# Mutations in an antibody Fv against 4-carboxymuconolactone decarboxylase

The starting design was an antibody Fv that sat on a mostly helical surface of 4-carboxymuconolactone decarboxylase from Burkholderiales. All structures and binding outcomes here were computed, and none was measured.

Target sequence: MNDEQYAKGLATRRQVMGEDFVARALGGATEFTRPMQDYITHNAWGDVWQRPGLDLKTRSLITVAMLTALGKQHELKGHVRGALNNGATVAEIQEVLLHASIYCGVPTAVEAFRSAAEVVDAPPA

Starting design: VH: EVQLVESGGGLVQPGGSLRLSCAASGFTVSESFMHWVRQAPGKGLEWVGALVSPTTTFYNSNLKSRFTISRDTSKNTVYLQMNSLRAEDTAVYYCARLSVNTNQYSKDYWGQGTLVTVSS VL: DIQMTQSPSSLSASVGDRVTITCRASESFNNLLSWYQQKPGKAPKLLIYNAKNLESGVPSRFSGSGSGTDFTLTISSLQPEDFATYYCKQDFLLPYTFGQGTKVEIK

Numbering is sequential along each chain and follows no antibody scheme. Heavy-chain Phe33 lay against target Arg14, Glu19, Val22, Ala23 and Leu26. CDR-H2 covered target Tyr6 and Leu10, while CDR-H3 reached target Asp20, Asn85 and the C-terminus. Light-chain Tyr96 and the backbones of light-chain Asp91 and Phe92 hydrogen-bonded to target Arg14. A script chose the mutations, and each step was built on and compared with the best design so far, called the reference.

1. Heavy-chain phenylalanine 33 to tyrosine was paired with heavy-chain valine 52 to alanine. The phenylalanine occupied the patch between target Arg14 and Leu26, and the valine touched target Leu10. The predicted verdict was a severely impaired binder, with no reliable placement. An added hydroxyl may have suited the partly nonpolar patch poorly, or alanine may have left a gap.

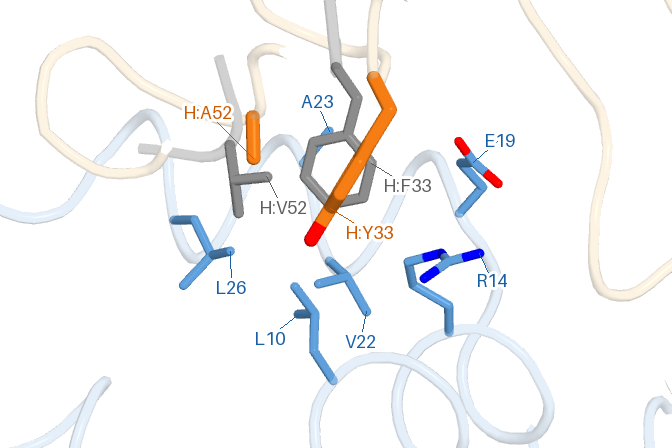
Heavy-chain phenylalanine 33 to tyrosine and valine 52 to alanine, with old side chains gray, new ones orange, and target residues including Leu10, Arg14 and Val22 blue. Throughout, dashed lines are the polar contacts of just the one model drawn; the text goes by what most predictions agree on, which may be fewer bonds.

2. This step changed heavy-chain asparagine 103 to serine and light-chain phenylalanine 92 to leucine. The asparagine hydrogen-bonded to the backbone of target Asn85, and the phenylalanine rested on target Ala11. Computationally, the variant bound very unfavorably compared with the reference. Its position was uncertain, so serine's shorter reach and the missing ring were only possible causes.

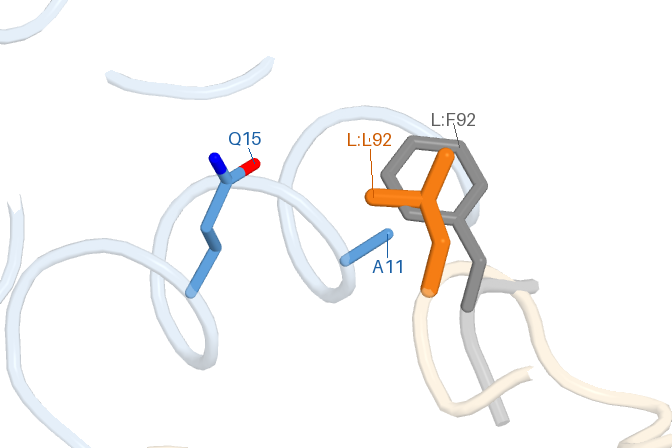
Light-chain phenylalanine 92 to leucine, beside target Ala11 and Gln15.

3. Heavy-chain phenylalanine 58 to methionine and arginine 97 to alanine came with light-chain phenylalanine 92 to tyrosine and leucine 94 to arginine. Heavy-chain Phe58 covered target Tyr6, Ala7 and Leu10, and heavy-chain Arg97 formed a salt bridge with target Asp20. Light-chain Phe92 met target Ala11 and Arg14, while light-chain Leu94 grazed target Ala7 and Leu10. The set was predicted to be highly unfavorable for binding, and no dependable complex emerged. Removing a ring and adding charge near target Leu10 may have spoiled nonpolar packing.

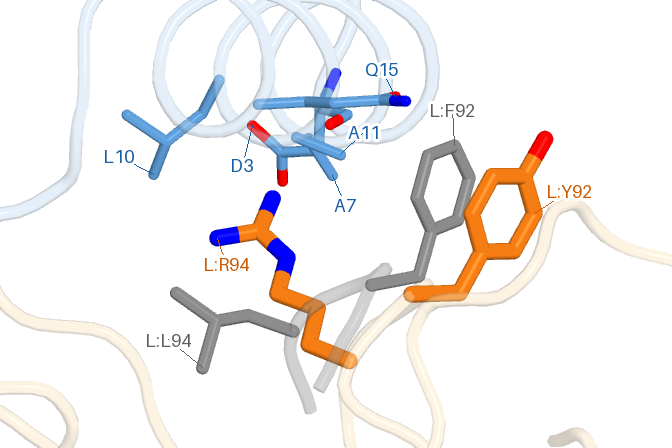
Light-chain phenylalanine 92 to tyrosine and leucine 94 to arginine, overlaid on the reference pose near target Ala7, Leu10 and Ala11.

4. Heavy-chain serine 53 to lysine and threonine 56 to alanine replaced residues touching target Leu26 and Tyr6, respectively. Our model suggested that the pair greatly hindered recognition of the target, and it could not place the Fv with confidence. Lysine may have been too long for its site, or alanine too short to reach the target's tyrosine.

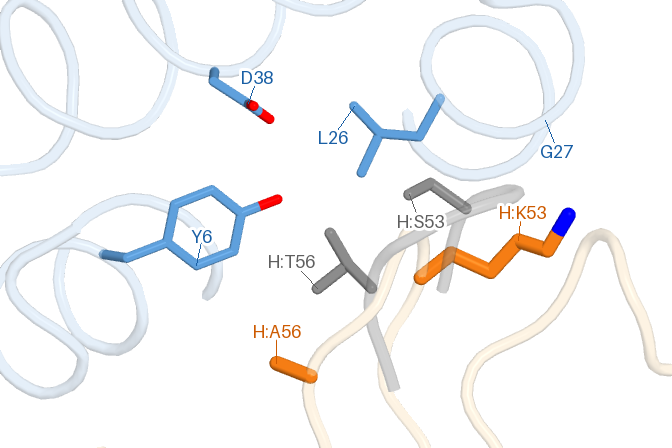
Heavy-chain serine 53 to lysine and threonine 56 to alanine, with target Tyr6, Leu26, Gly27 and Asp38.

5. The mutations were heavy-chain glutamate 31 to aspartate and asparagine 103 to arginine, at positions contacting target Arg24 and Asn85, respectively. With these, the modelled binder may well have bound about as before, and the reference was kept. Both new residues held the same partners, and the arginine also hydrogen-bonded to target Asn85. The salt bridge from heavy-chain Arg97 to target Asp20 disappeared, which suggested it was dispensable.

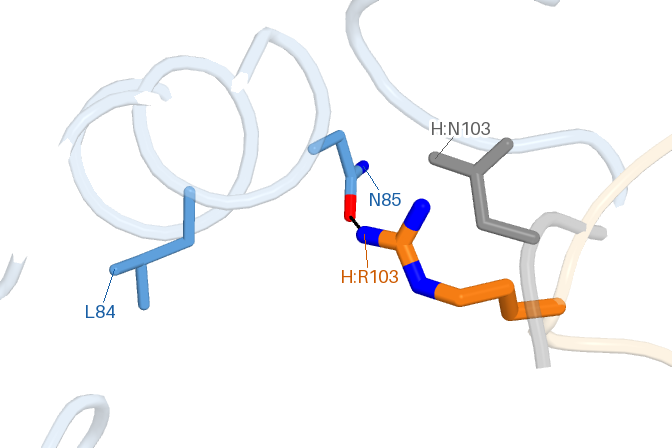
Heavy-chain asparagine 103 to arginine near target Leu84 and Asn85, with the reference overlaid on the new pose.

6. Heavy-chain phenylalanine 58 to valine accompanied heavy-chain glutamine 104 to isoleucine. The ring lay across target Tyr6, Ala7 and Leu10, and the glutamine touched target Pro124. The computed verdict was a much poorer binder, without a trustworthy pose. As in step 3, losing the ring was a plausible cause that was not isolated.

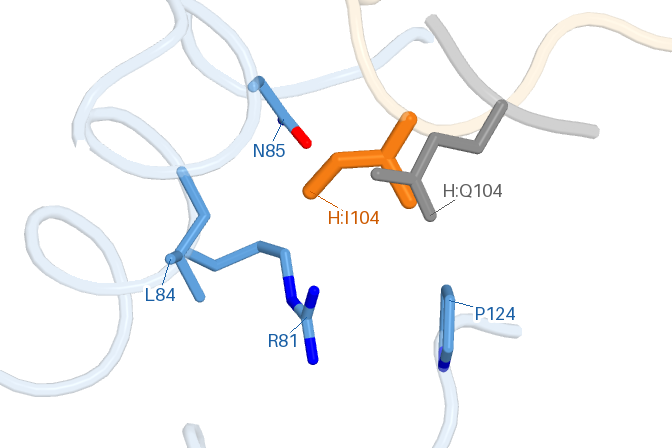
Heavy-chain glutamine 104 to isoleucine, with target Arg81, Leu84, Asn85 and Pro124.

7. Heavy-chain phenylalanine 33 to histidine and arginine 97 to histidine altered the ring beside target Val22 and the partner of target Asp20. In the calculation, this variant bound far less favorably than the reference and had no well-defined position. Together with step 1, this hinted that heavy-chain position 33 disfavored polar rings, though each step carried another mutation.

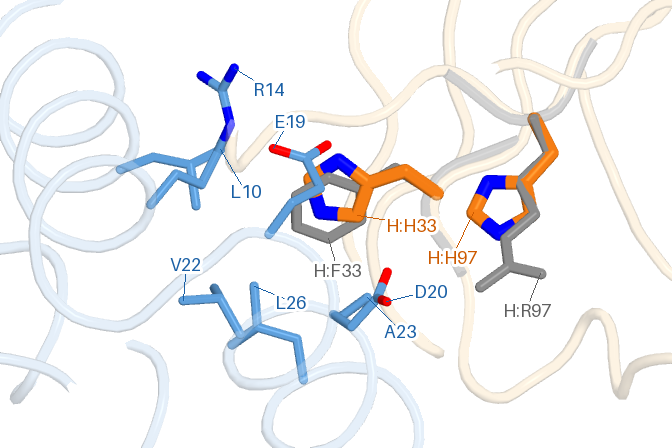
Heavy-chain phenylalanine 33 to histidine and arginine 97 to histidine, overlaid on the reference pose near target Arg14, Asp20 and Val22.

8. This step combined heavy-chain glutamate 31 to asparagine with light-chain leucine 32 to tryptophan. The glutamate leaned on target Arg24 and the leucine on target Gln15. The pair was predicted to be favorable for binding, and the variant became the reference. The asparagine kept the old contact, while the tryptophan spanned target Arg14 and Gln15, and light-chain Phe92 also reached that glutamine. The broad indole, well suited to lying against long polar side chains, may have driven the gain. Heavy-chain Phe33 lost touch with target Leu26, and heavy-chain Arg97 lost its salt bridge.

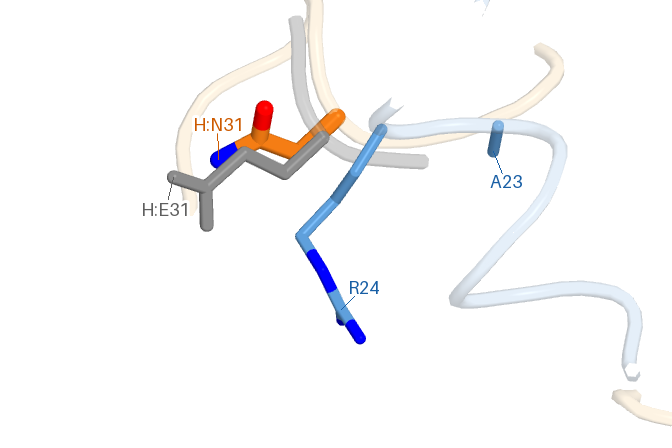
Heavy-chain glutamate 31 to asparagine, beside target Ala23 and Arg24.

9. Heavy-chain leucine 98 to phenylalanine and asparagine 101 to glutamate changed residues that only brushed target Glu19. Our model suggested that they hindered recognition, and they were not kept. The new phenylalanine had no lasting target contact, and the glutamate made only glancing ones. Heavy-chain Phe33 shifted from target Glu19, Val22 and Ala23 toward Leu10 and Leu26, which may have outweighed a new backbone hydrogen bond from heavy-chain Val100 to target Arg14.

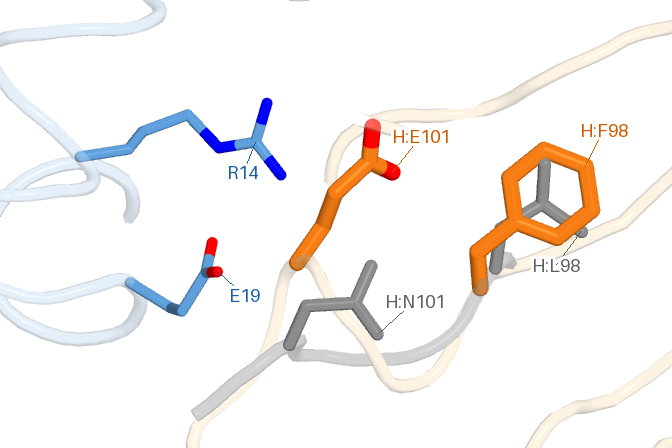
Heavy-chain asparagine 101 to glutamate and leucine 98 to phenylalanine near target Arg14 and Glu19, with the reference overlaid on the new pose.

10. Heavy-chain valine 52 to isoleucine and serine 53 to arginine joined light-chain phenylalanine 92 to tyrosine and leucine 94 to alanine. The heavy-chain pair touched target Leu10 and Leu26, light-chain Phe92 met target Ala11, Arg14 and Gln15, and light-chain Leu94 skimmed target Ala7 and Leu10. With these mutations, the modelled binder may well have bound far less avidly. No convincing pose was found. Crowding at heavy-chain position 53, as proposed in step 4, was one possibility among several.

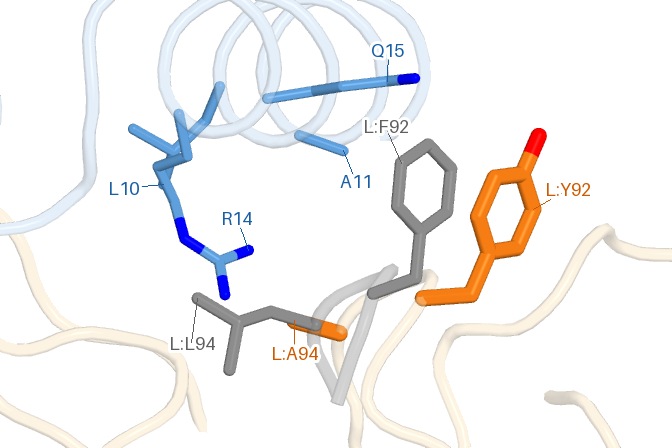
Light-chain phenylalanine 92 to tyrosine and leucine 94 to alanine, overlaid on the reference pose with target Leu10, Ala11, Arg14 and Gln15.

11. Heavy-chain threonine 56 to lysine was tried with heavy-chain asparagine 101 to glutamate. The threonine sat against target Tyr6, and the asparagine grazed target Glu19. The predicted verdict was an equivalent binder, so the reference stood. Lysine kept the tyrosine contact and added a salt bridge to target Asp3, while the glutamate found no steady partner. Heavy-chain Phe33 regained target Leu26. The contacts did not explain the lack of a net gain.

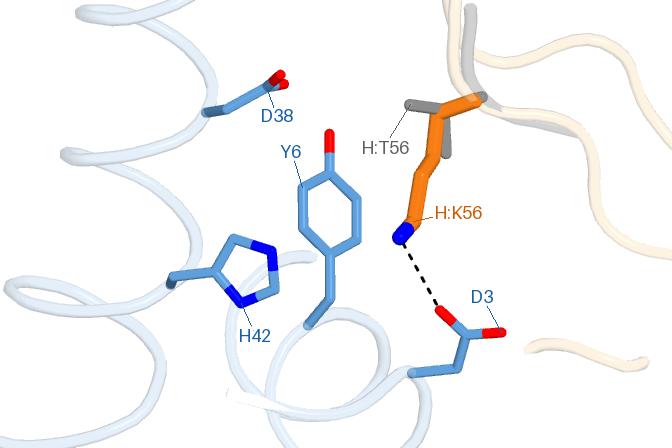
Heavy-chain threonine 56 to lysine, with target Asp3, Tyr6, Asp38 and His42.

12. The mutations were heavy-chain serine 30 to asparagine and leucine 98 to phenylalanine. The serine lightly touched target Ala23, Gly27 and Gly28, as the leucine did target Glu19. Computationally, the variant bound favorably compared with the reference and replaced it. The asparagine stayed peripheral and the phenylalanine made no persistent target contact, so direct contacts left the gain unexplained. The same phenylalanine had been part of a poorer variant in step 9.

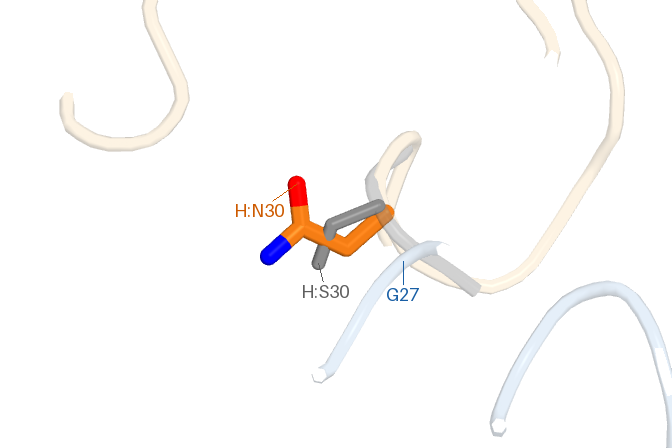
Heavy-chain serine 30 to asparagine, near target Gly27.

13. Heavy-chain tyrosine 105 to serine was paired with light-chain phenylalanine 92 to arginine. The tyrosine by then had no stable target contact, while the phenylalanine lay on target Ala11 and Gln15. The pair was computed to be unfavorable for binding and was dropped. The serine also lacked a partner. The arginine retained the contact with target Ala11 and the backbone bond to target Arg14, but exchanged packing on target Gln15 for a hydrogen bond, possibly a poor trade.

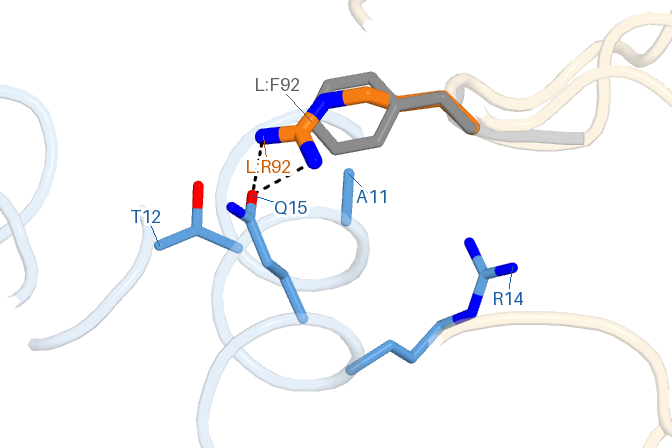
Light-chain phenylalanine 92 to arginine, with target Ala11, Thr12, Arg14 and Gln15.

14. Heavy-chain threonine 55 to aspartate and asparagine 103 to arginine came with light-chain tryptophan 32 to leucine and leucine 33 to phenylalanine. The threonine touched target Arg34, the asparagine bonded to target Asn85, and the tryptophan covered target Arg14 and Gln15. Light-chain Leu33 had no regular target contact. Our model suggested that the set strongly hindered recognition. The aspartate gained a salt bridge to target Arg34, but the new arginine and leucine scarcely reached the target, and the new phenylalanine had no steady contact. Light-chain Phe92 lost target Gln15, and heavy-chain Phe58 and Tyr59 lost contacts with target Asn2. Removing the tryptophan was a likely contributor, consistent with step 8.

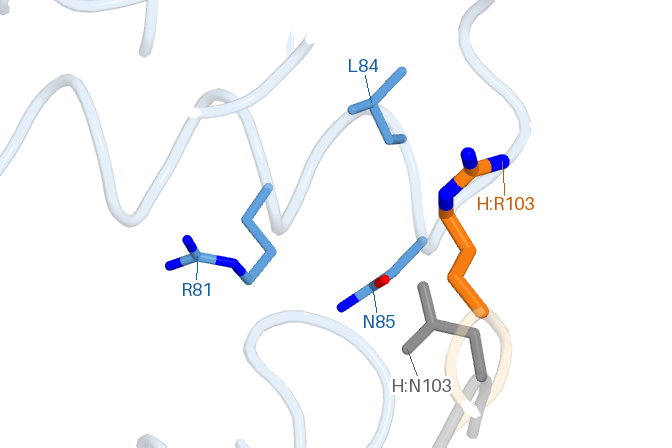
Heavy-chain asparagine 103 to arginine, beside target Arg81, Leu84 and Asn85.

15. This step changed heavy-chain tyrosine 105 to tryptophan and light-chain proline 95 to glutamine. The tyrosine lacked a steady partner, and the proline just reached target Asn2. By prediction, the binder may well have held the target much less avidly. The tryptophan met target Ala125, and packing around target Leu10 increased, but heavy-chain Tyr59 lost its bond to target Asn2 and light-chain Phe92 left target Gln15. The glutamine made no lasting contact. Proline often sets the shape of CDR-L3, so its removal may have distorted that loop.

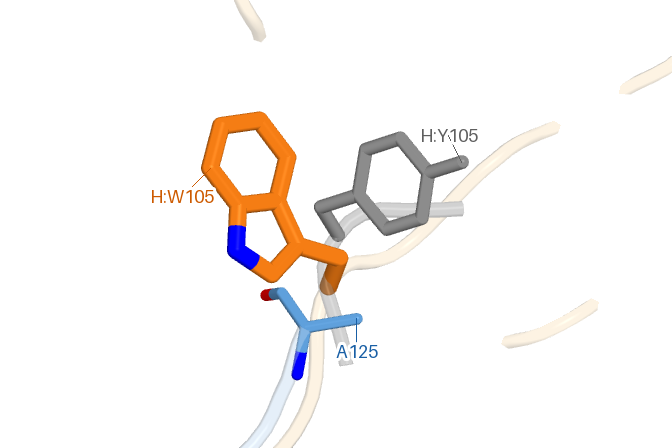
Heavy-chain tyrosine 105 to tryptophan, near target Ala125.

16. The heavy-chain mutations were serine 32 to tyrosine, threonine 56 to lysine, asparagine 101 to glutamate and glutamine 104 to lysine. The threonine rested on target Tyr6. The others made faint contacts: serine with target Ala23, asparagine with target Arg14, and glutamine with target Asp20 and Ala125. The predicted verdict was an improved binder, and all were kept. Heavy-chain Tyr32 remained peripheral, heavy-chain Lys56 again bridged to target Asp3, and the heavy-chain contacts with target Asn2 were lost. Heavy-chain Glu101 lay against target Gly18 and Glu19 and hydrogen-bonded to the backbone of target Glu19 and Asp20, at a helix start where exposed amides suit a carboxylate. This put it near the like charge of target Asp20, which formed a salt bridge with heavy-chain Lys104. That lysine may have offset the repulsion, which would fit the glutamate's failure to settle in steps 9 and 11.

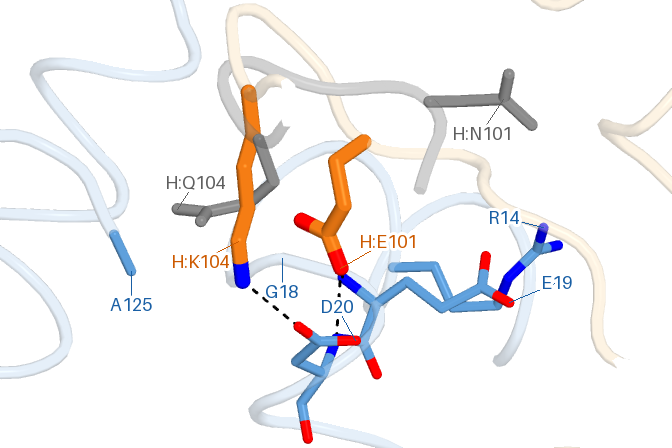
Heavy-chain asparagine 101 to glutamate and glutamine 104 to lysine, with target residues including Gly18, Glu19 and Asp20.

The step 16 design was the best overall, carrying the mutations from steps 8, 12 and 16. It was predicted to bind far better than the start, and its interface was modelled with confidence.

Final design: VH: EVQLVESGGGLVQPGGSLRLSCAASGFTVNNYFMHWVRQAPGKGLEWVGALVSPTKTFYNSNLKSRFTISRDTSKNTVYLQMNSLRAEDTAVYYCARFSVETNKYSKDYWGQGTLVTVSS VL: DIQMTQSPSSLSASVGDRVTITCRASESFNNWLSWYQQKPGKAPKLLIYNAKNLESGVPSRFSGSGSGTDFTLTISSLQPEDFATYYCKQDFLLPYTFGQGTKVEIK

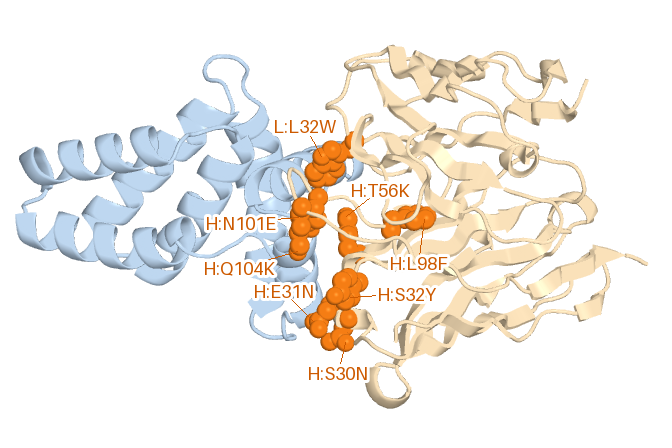
The whole final complex, with the target pale blue, the binder pale orange and side chains that differ from the start as orange spheres.

For this target, the predictions favored aromatic side chains against the N-terminal helices: heavy-chain Phe33 on target Arg14, Glu19, Val22 and Ala23, heavy-chain Phe58 on target Tyr6 and Ala7, light-chain Trp32 on target Arg14 and Gln15, and light-chain Phe92 on target Ala11 and Gln15. They also favored keeping the CDR-L3 hydrogen bonds to target Arg14 and placing heavy-chain Glu101 and Lys104 together at target Glu19 and Asp20. Heavy-chain Lys56 complemented target Asp3 without a demonstrated benefit of its own, and heavy-chain position 31 accepted several polar side chains.

The predictions disfavored variants that replaced those aromatic residues, changed heavy-chain Val52, put a long basic residue in place of heavy-chain Ser53, or removed light-chain Pro95. Because mutations always came in groups, each of these preferences remained an inference. Overall, the predictions favored adding polar contacts only where the aromatic packing was preserved.